Student: The target is a putative MarR family transcriptional regulator from Methanocella.

Target sequence: MAKFILVMVFLIEQRWSYYIGKDLEEDGITTKQWLMALVIANGFKHAPSIQEVADAMSTTHQNVKQIASGMERQGLMRLERDEKNKRIIRLRVTEHCFRLFKSREEGDVRAVLSMFENISDDELRALFNVIAKMEHRADELYEGAKAMRKAKEC

Starting binder: GVEFTEEEIERLYKAFKRAVELSKTDPYDGRMLYYMIIFVLFHYSGPIYIEEDMTYEELKELIEKYPSLYIKLLLRYV

Predicted starting complex, target first:
Amino acid sequence: MAKFILVMVFLIEQRWSYYIGKDLEEDGITTKQWLMALVIANGFKHAPSIQEVADAMSTTHQNVKQIASGMERQGLMRLERDEKNKRIIRLRVTEHCFRLFKSREEGDVRAVLSMFENISDDELRALFNVIAKMEHRADELYEGAKAMRKAKEC
Amino acid sequence: GVEFTEEEIERLYKAFKRAVELSKTDPYDGRMLYYMIIFVLFHYSGPIYIEEDMTYEELKELIEKYPSLYIKLLLRYV
Repeated sequence: MAKFILVMVFLIEQRWSYYIGKDLEEDGITTKQWLMALVIANGFKHAPSIQEVADAMSTTHQNVKQIASGMERQGLMRLERDEKNKRIIRLRVTEHCFRLFKSREEGDVRAVLSMFENISDDELRALFNVIAKMEHRADELYEGAKAMRKAKEC
Repeated sequence: GVEFTEEEIERLYKAFKRAVELSKTDPYDGRMLYYMIIFVLFHYSGPIYIEEDMTYEELKELIEKYPSLYIKLLLRYV
């Protein structure tokens, strides 16, 4: 059963990403840009550095910089040098990006509700609790694998 | 427009405070509830940081200034 669930999680992710991505294309943004904007806007007390975003998203500094630079060209992100250390680049979501997300809110809510159509509120609560346990364990495994890689590189 | 009753705001505040307390003793259920609430309180004009000691009046001002359909959805579960 667990192996089947694992395969289905990957397939569901791919299908949902395609669905969300087609909807986002109308506004000229990618799913990765959308997710990065949400992480930056909601995940930090101050405008994060590129490295802080990379750590939060379990990705590389180079990948964050590449996506953020693309967003800056579209007016969705500001890349600003830190006041105290000019070598650090801080990331800030623009007001245009926030307005775009707010303009999409009603449609995004409908899309999310459609994804969970035919799932009862009780089933959704149970799923939330299971997903919370899975996310916590996935984080432990990811951090362990990352630590093993660093040890090998020494 | 999205509007909230005093009862809805009070329920959200209680859920937020419960999530803060649970996040200290239950690193997966409490933490996930806390992140879900913060994610839904996403706001305009740049990052707005939510402190664990946020008061009822601060929450009320926040959601009245930045109303969201995601808050209405969250209220179905808290």

Tutor: All the structures and changes in binding here are predictions, not measurements.

Student: The first round puts leucine in place of the binder's Phe42. Is that beneficial, detrimental or neutral?

Tutor: Neutral, by prediction. Both residues offer a hydrophobic side chain on helix 2, but neither design can be placed reliably on the target, so there are no contacts to compare. The starting binder remains the parent, the best design so far.

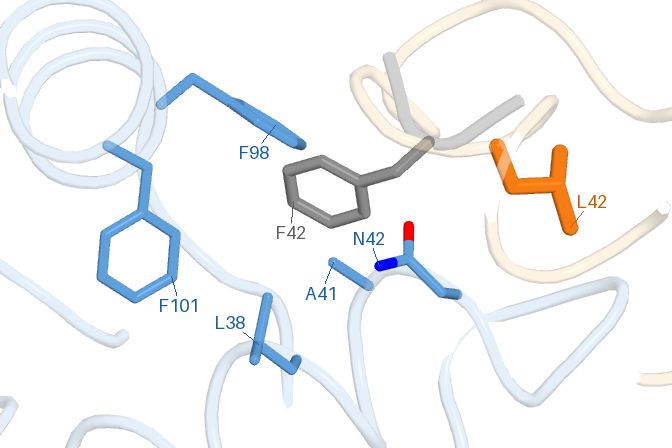
Leucine in place of binder Phe42, with the old side chain gray, the new one orange, and target residues including Leu38, Ala41 and Asn42 blue. Here and below, any dashes link polar atoms that lie close in one sampled model; the description keeps to bonds found in a majority of the models.

Student: Would tryptophan in place of Tyr70 be expected to raise or lower binding?

Tutor: Raise it, most likely. The binder now has a credible pose, with Trp70 on helix 4 lying against the target's Glu105, Asp108, Val109 and Val112. The larger ring plausibly covers the valines and the carbon stems of the acidic residues more fully. This variant becomes the parent.

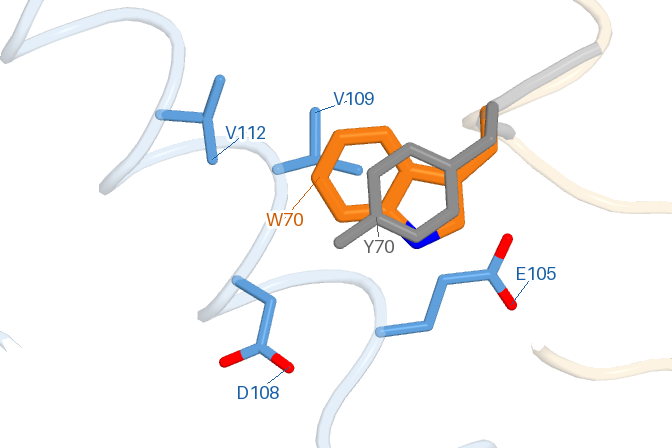
Tryptophan in place of binder Tyr70, with target Glu105, Asp108, Val109 and Val112.

Student: Is the variant with tryptophan in place of Tyr49 better, worse or the same as that parent?

Tutor: About the same, as modelled. The loop tyrosine rests against target Lys45, while tryptophan also reaches Phe44 and His46. Elsewhere, binder Tyr28 meets target Lys133. The added contact brings no clear benefit, so Tyr49 stays.

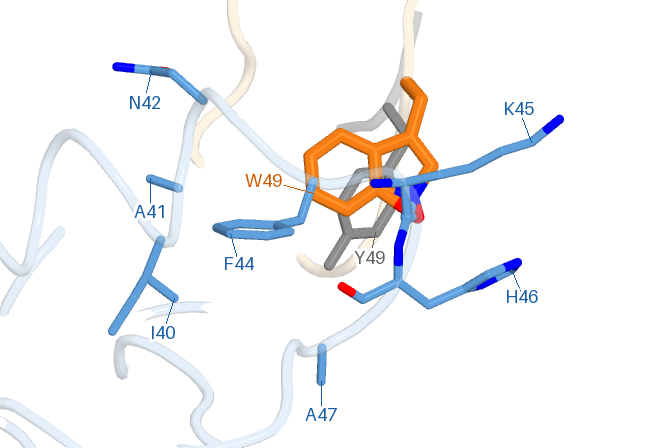
Tryptophan in place of binder Tyr49, with target residues including Phe44, Lys45 and His46.

Student: How would you label lysine in place of Pro27?

Tutor: Neutral for predicted binding. Neither residue keeps hold of the target from this loop position, which may be why trading a rigid ring for a flexible, charged chain matters little. The salt bridge from binder Arg31 to target Glu135 disappears without evident cost.

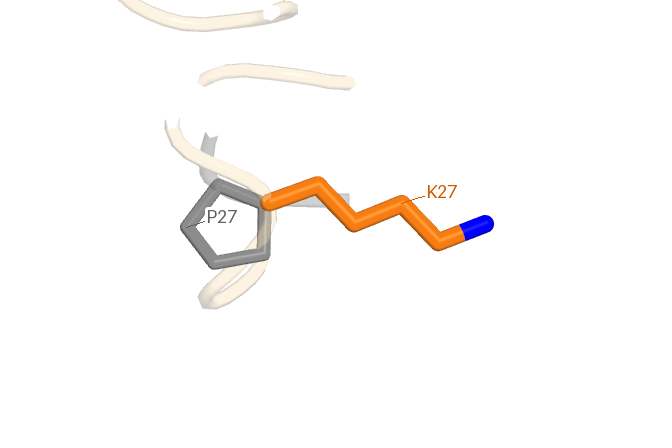
Lysine in place of binder Pro27, with no target residue near enough to show.

Student: Would tyrosine in place of Gly46, together with valine in place of Pro67, raise or lower binding?

Tutor: Lower it, the predictions say. Both sit in loops. Gly46 only grazes target Phe98, whereas tyrosine lies against Val93, Thr94 and Phe98. Valine keeps proline's backbone hydrogen bond to target Lys102. Binder Arg31 loses its salt bridge, but that is tolerated in the previous round, so the contacts don't explain the decline. Losing glycine's flexibility or proline's rigidity might strain a loop.

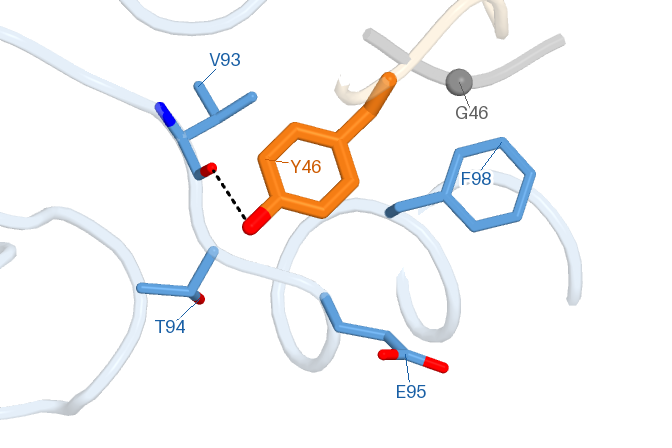
Tyrosine in place of binder Gly46, with target Val93, Thr94, Glu95 and Phe98.

Student: With valine in place of Met32 and asparagine in place of Tyr77, is the binder better, worse or the same?

Tutor: Worse, by prediction. Met32 on helix 2 nestles against target Phe128 and Ala132, which the shorter valine fails to engage. Tyr77 on helix 4 hydrogen-bonds to target Asp121 and lies along Asp121, Leu124 and Arg125; asparagine merely brushes Leu124 and Arg125. The pose shifts, separating binder Met36, Phe39 and Tyr44 from target Phe128, Leu38 and Lys102 respectively, though binder Glu51 gains a salt bridge to target Lys45. Lost packing is a likely cause, but either substitution could be responsible.

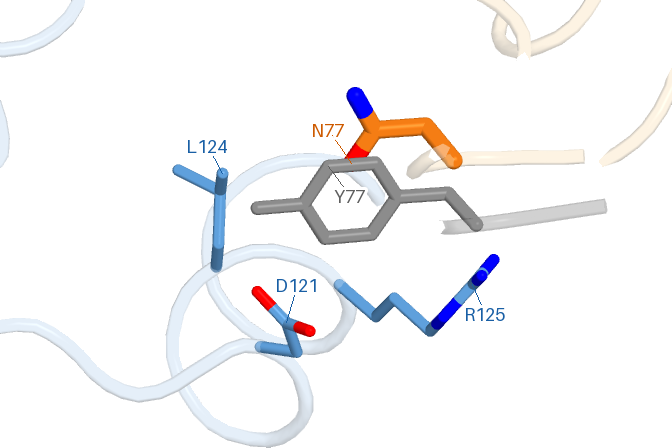
Asparagine in place of binder Tyr77, with target Asp121, Leu124 and Arg125.

Student: Is threonine in place of Glu51 beneficial, detrimental or neutral?

Tutor: Neutral, as computed. The loop glutamate only skims target Lys45, so there is probably little to lose when threonine makes no lasting contact. Binder Glu52 pairs with that lysine, and binder Tyr49 gains a hydrogen bond to the backbone of target Ala47.

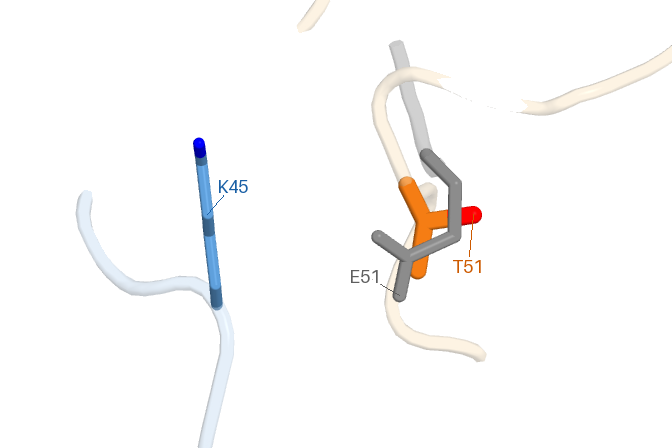
Threonine in place of binder Glu51, with target Lys45.

Student: Should glutamine in place of Tyr49 raise or lower binding?

Tutor: Neither; binding is expected to stay about level. Glutamine leans on target Lys45 as tyrosine does. With tryptophan also neutral, this loop position seems to have no particular need for a ring.

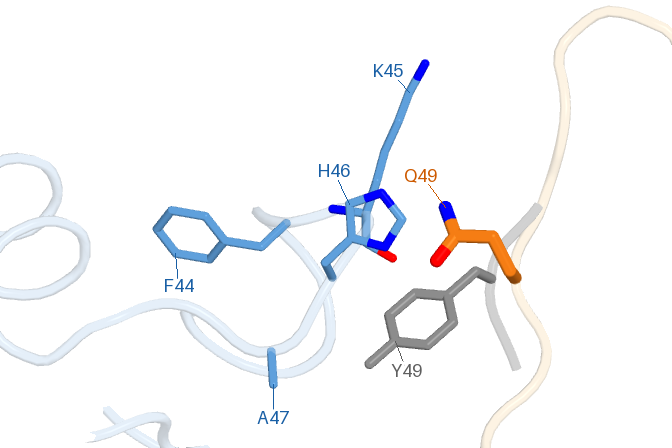
Glutamine in place of binder Tyr49, with target Phe44, Lys45, His46 and Ala47.

Student: How does leucine in place of Phe39 compare with the parent?

Tutor: It is predicted to be about the same. Phe39 on helix 2 touches target Leu38, and the smaller leucine gives that up, suggesting the contact is dispensable. Binder Glu51 gains a salt bridge to target Lys45, while binder Arg31 loses its own to Glu135.

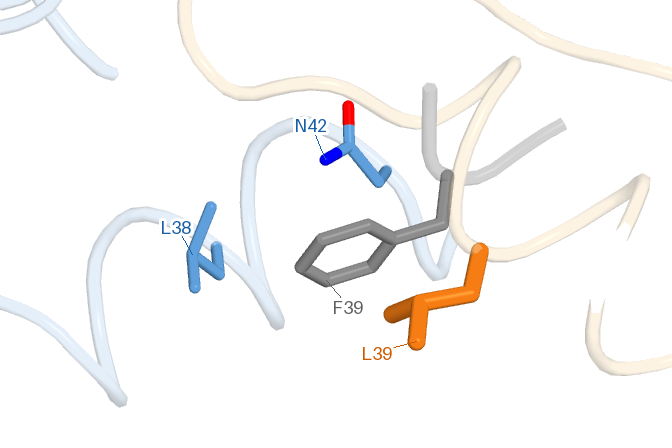
Leucine in place of binder Phe39, with target Leu38 and Asn42.

Student: Which label fits valine in place of Gly46?

Tutor: Neutral is the prediction. Glycine grazes target Phe98, and valine adds only a light touch on Asn42. Binder Phe42 gains a backbone hydrogen bond to target Asn42, and binder Tyr44 leaves target Lys102 to nestle against and hydrogen-bond with Trp34. Glycine is apparently not essential, which weakens the idea that its loss alone hurts the earlier pair.

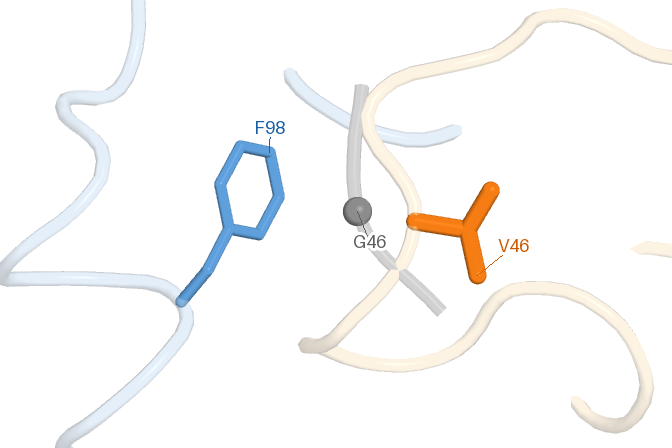
Valine in place of binder Gly46, with target Phe98.

Student: The parent still carries only the Trp70 substitution. Would tyrosine in place of Asp29 raise or lower binding?

Tutor: Raise it, and by a large predicted margin. Asp29 on helix 2 hardly reaches target Asn129, whereas tyrosine settles against Phe128. Neighbouring binder Tyr28 also meets target Lys133. An aromatic ring probably suits the hydrophobic Phe128 much better than a short, charged side chain that prefers water. This becomes the parent.

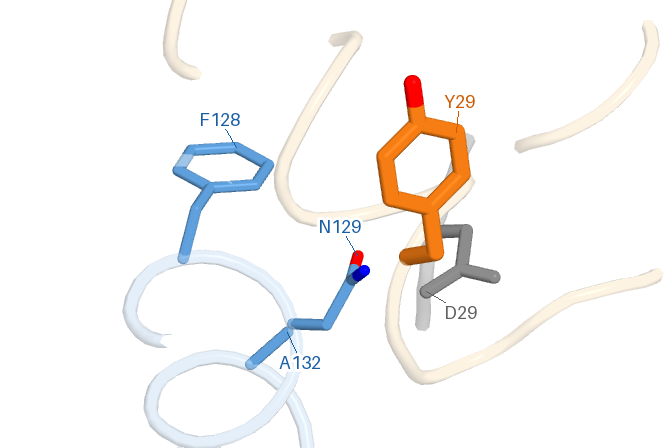
Tyrosine in place of binder Asp29, with target Phe128, Asn129 and Ala132.

Student: Is glutamine in place of Phe42, with asparagine in place of Pro47, better, worse or the same?

Tutor: Better, as modelled. Binder Phe42 rests on target Ala41 and Asn42, while glutamine hydrogen-bonds to the backbone of target Asn42 and Phe44. In the binder's loop, Pro47 has no stable partner, and asparagine just brushes target Arg92. An amide plausibly suits the exposed backbone where the target's helix ends, but neither substitution can take sole credit. Both pass into the parent.

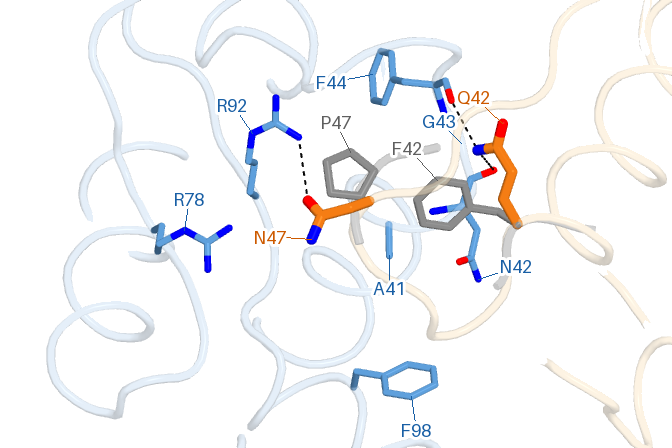
Glutamine and asparagine in place of binder Phe42 and Pro47, with target residues including Ala41, Asn42, Phe44 and Arg92.

Student: Choose a label for alanine in place of Tyr28 plus lysine in place of Ile38.

Tutor: Neutral, by prediction. Both are on helix 2. Alanine keeps tyrosine's contact with target Lys133 and His136 but loses Ala132, and lysine drops isoleucine's faint touch on target Asn42. Binder Pro27 now engages target His136, and binder Met32 reaches Ile131. Those gains may offset the losses, which include binder Gln42's bond to target Phe44 and binder Tyr49's contact with His46.

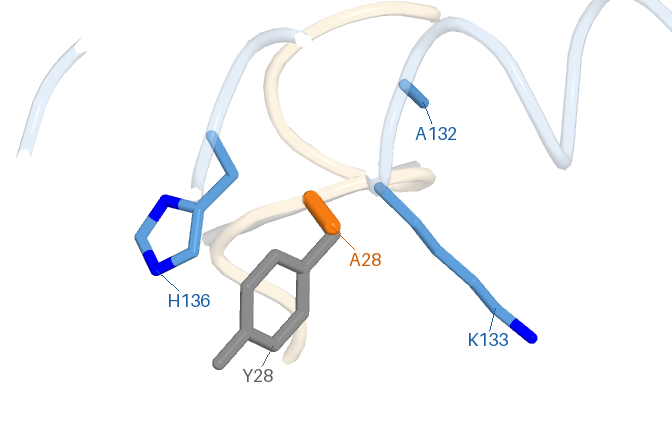
Alanine in place of binder Tyr28, with target Ala132, Lys133 and His136.

Student: Would phenylalanine in place of the binder's Tyr44 raise or lower binding?

Tutor: Neither, according to the predictions. This loop ring stays against target Phe101 and exchanges Phe98 for Leu38. Its partners remain hydrophobic, and the hydroxyl seems unnecessary.

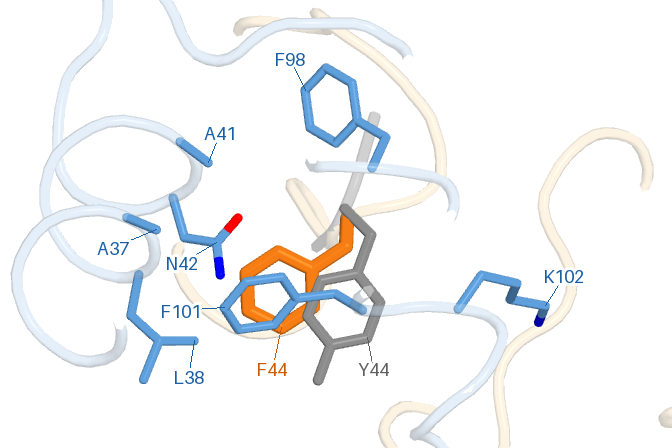
Phenylalanine in place of binder Tyr44, with target residues including Leu38, Phe98 and Phe101.

Student: Is isoleucine in place of Met32, with lysine in place of Phe39, better, worse or the same?

Tutor: Far worse, as computed. Isoleucine retains methionine's contacts with target Phe128, Ala132 and Glu135, but lysine loses the ring's hold on target Leu38 and Asn42. Binder Leu33, Gln42 and Ile48 gain contacts, while Gln42's bond to target Phe44 and Tyr49's contact with target His46 go. Since leucine at 39 loses contact harmlessly, the trouble may be a charge beside hydrophobic surface. Isoleucine's branching could also strain helix 2, and this round cannot separate the two.

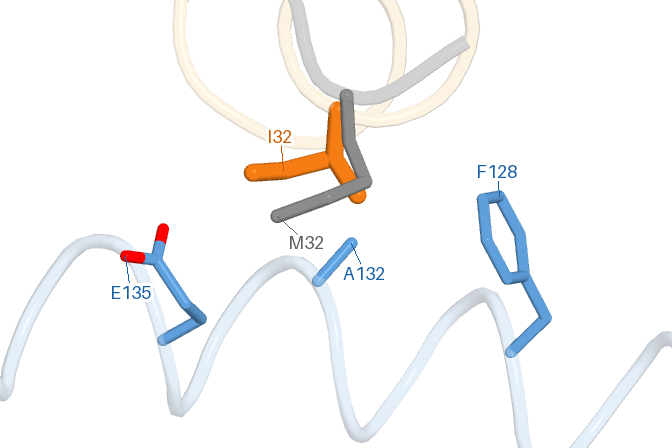
Isoleucine in place of binder Met32, with target Phe128, Ala132 and Glu135.

Student: Is leucine in place of Tyr77 beneficial, detrimental or neutral?

Tutor: Detrimental to predicted binding. Leucine still lies against target Leu124 and Arg125 and keeps the backbone hydrogen bond to Arg125, but both the packing and the hydrogen bond with Asp121 vanish. Tyrosine's reach and polar tip probably matter here.

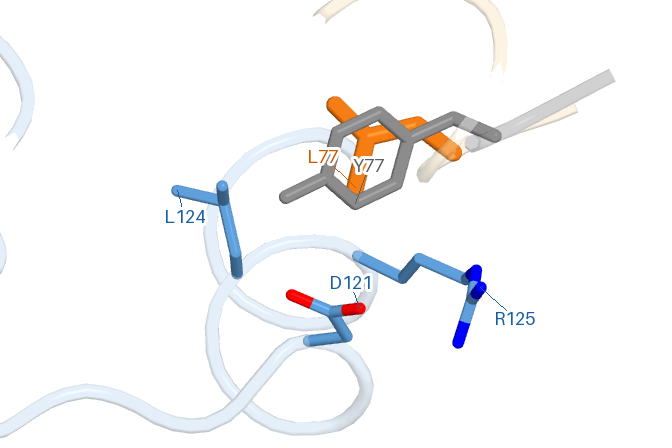
Leucine in place of binder Tyr77, with target Asp121, Leu124 and Arg125.

Student: Would you expect isoleucine in place of Tyr44 to raise or lower binding?

Tutor: Neither; modelled binding hardly moves. Isoleucine gives up the ring's contacts with target Phe98 and Phe101, and binder Leu69 leaves target Val109. Binder His43 now meets Phe101, which may compensate.

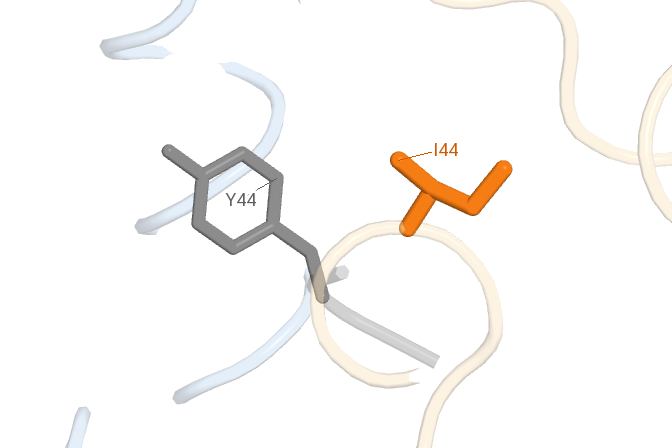
Isoleucine in place of binder Tyr44, with the old binder laid onto the new pose and no target residue near enough to show.

Student: And is leucine in place of Ile38 better, worse or the same?

Tutor: Much the same, by prediction. Isoleucine skims target Asn42, and leucine skims Asn42 and Lys45. This position seems too peripheral for the shape change to count.

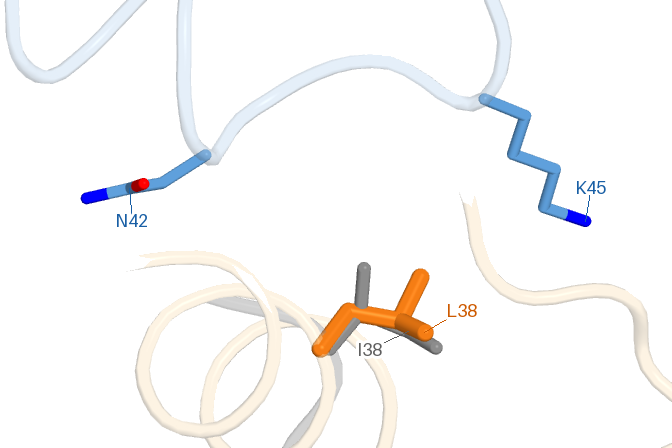
Leucine in place of binder Ile38, with target Asn42 and Lys45.

Student: What label goes to serine in place of Gln42 with leucine in place of Trp70?

Tutor: Detrimental, the predictions say. Serine hydrogen-bonds to target Asn42 but lacks glutamine's bonds to the backbone of Asn42 and Phe44. Leucine only grazes target Glu105 and Val109, leaving much of tryptophan's patch uncovered. Binder His43 gains contact with target Leu38. Either shortened side chain, or both, could explain the decline, and the parent stays.

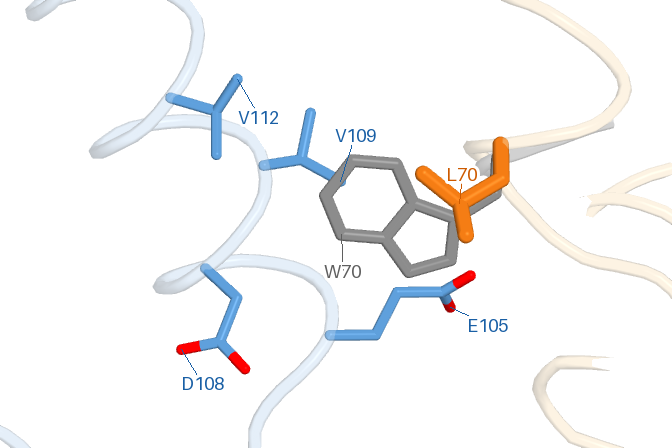
Leucine in place of binder Trp70, with target Glu105, Asp108, Val109 and Val112.

Student: Which design comes out best overall?

Tutor: The one carrying Tyr29, Gln42, Asn47 and Trp70. Its interface is confidently modelled, and it is predicted to bind far better than the start.

Its sequence is: GVEFTEEEIERLYKAFKRAVELSKTDPYYGRMLYYMIIFVLQHYSGNIYIEEDMTYEELKELIEKYPSLWIKLLLRYV

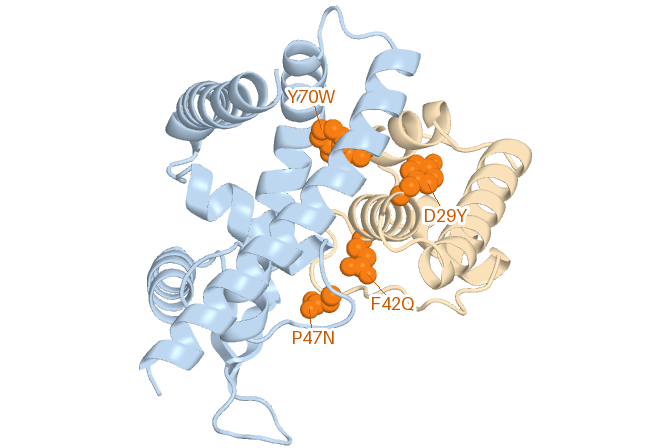
The final complex, with the target pale blue, the binder pale orange and the side chains that differ from the start as orange spheres.

Student: So what does this target want from a binder?

Tutor: The predictions favor large aromatic side chains at three binder positions: tyrosine at 29 against target Phe128, tryptophan at 70 over target Val109 and Val112, and tyrosine at 77, where it can also hydrogen-bond to target Asp121. Each is supported by a single substitution. They also favor glutamine at 42, reaching the target's backbone, though that evidence comes paired with asparagine at 47.

They lean toward keeping methionine at 32 and a hydrophobic residue at 39, and against combining tyrosine at 46 with valine at 67, although paired substitutions leave the blame uncertain. Binder positions 27, 28, 38, 44, 49 and 51 tolerate the replacements tried, so extra contact alone is no promise of improvement. The choices predicted to be worth avoiding are aspartate at 29, smaller side chains at 70 or 77, and especially lysine at 39 together with isoleucine at 32.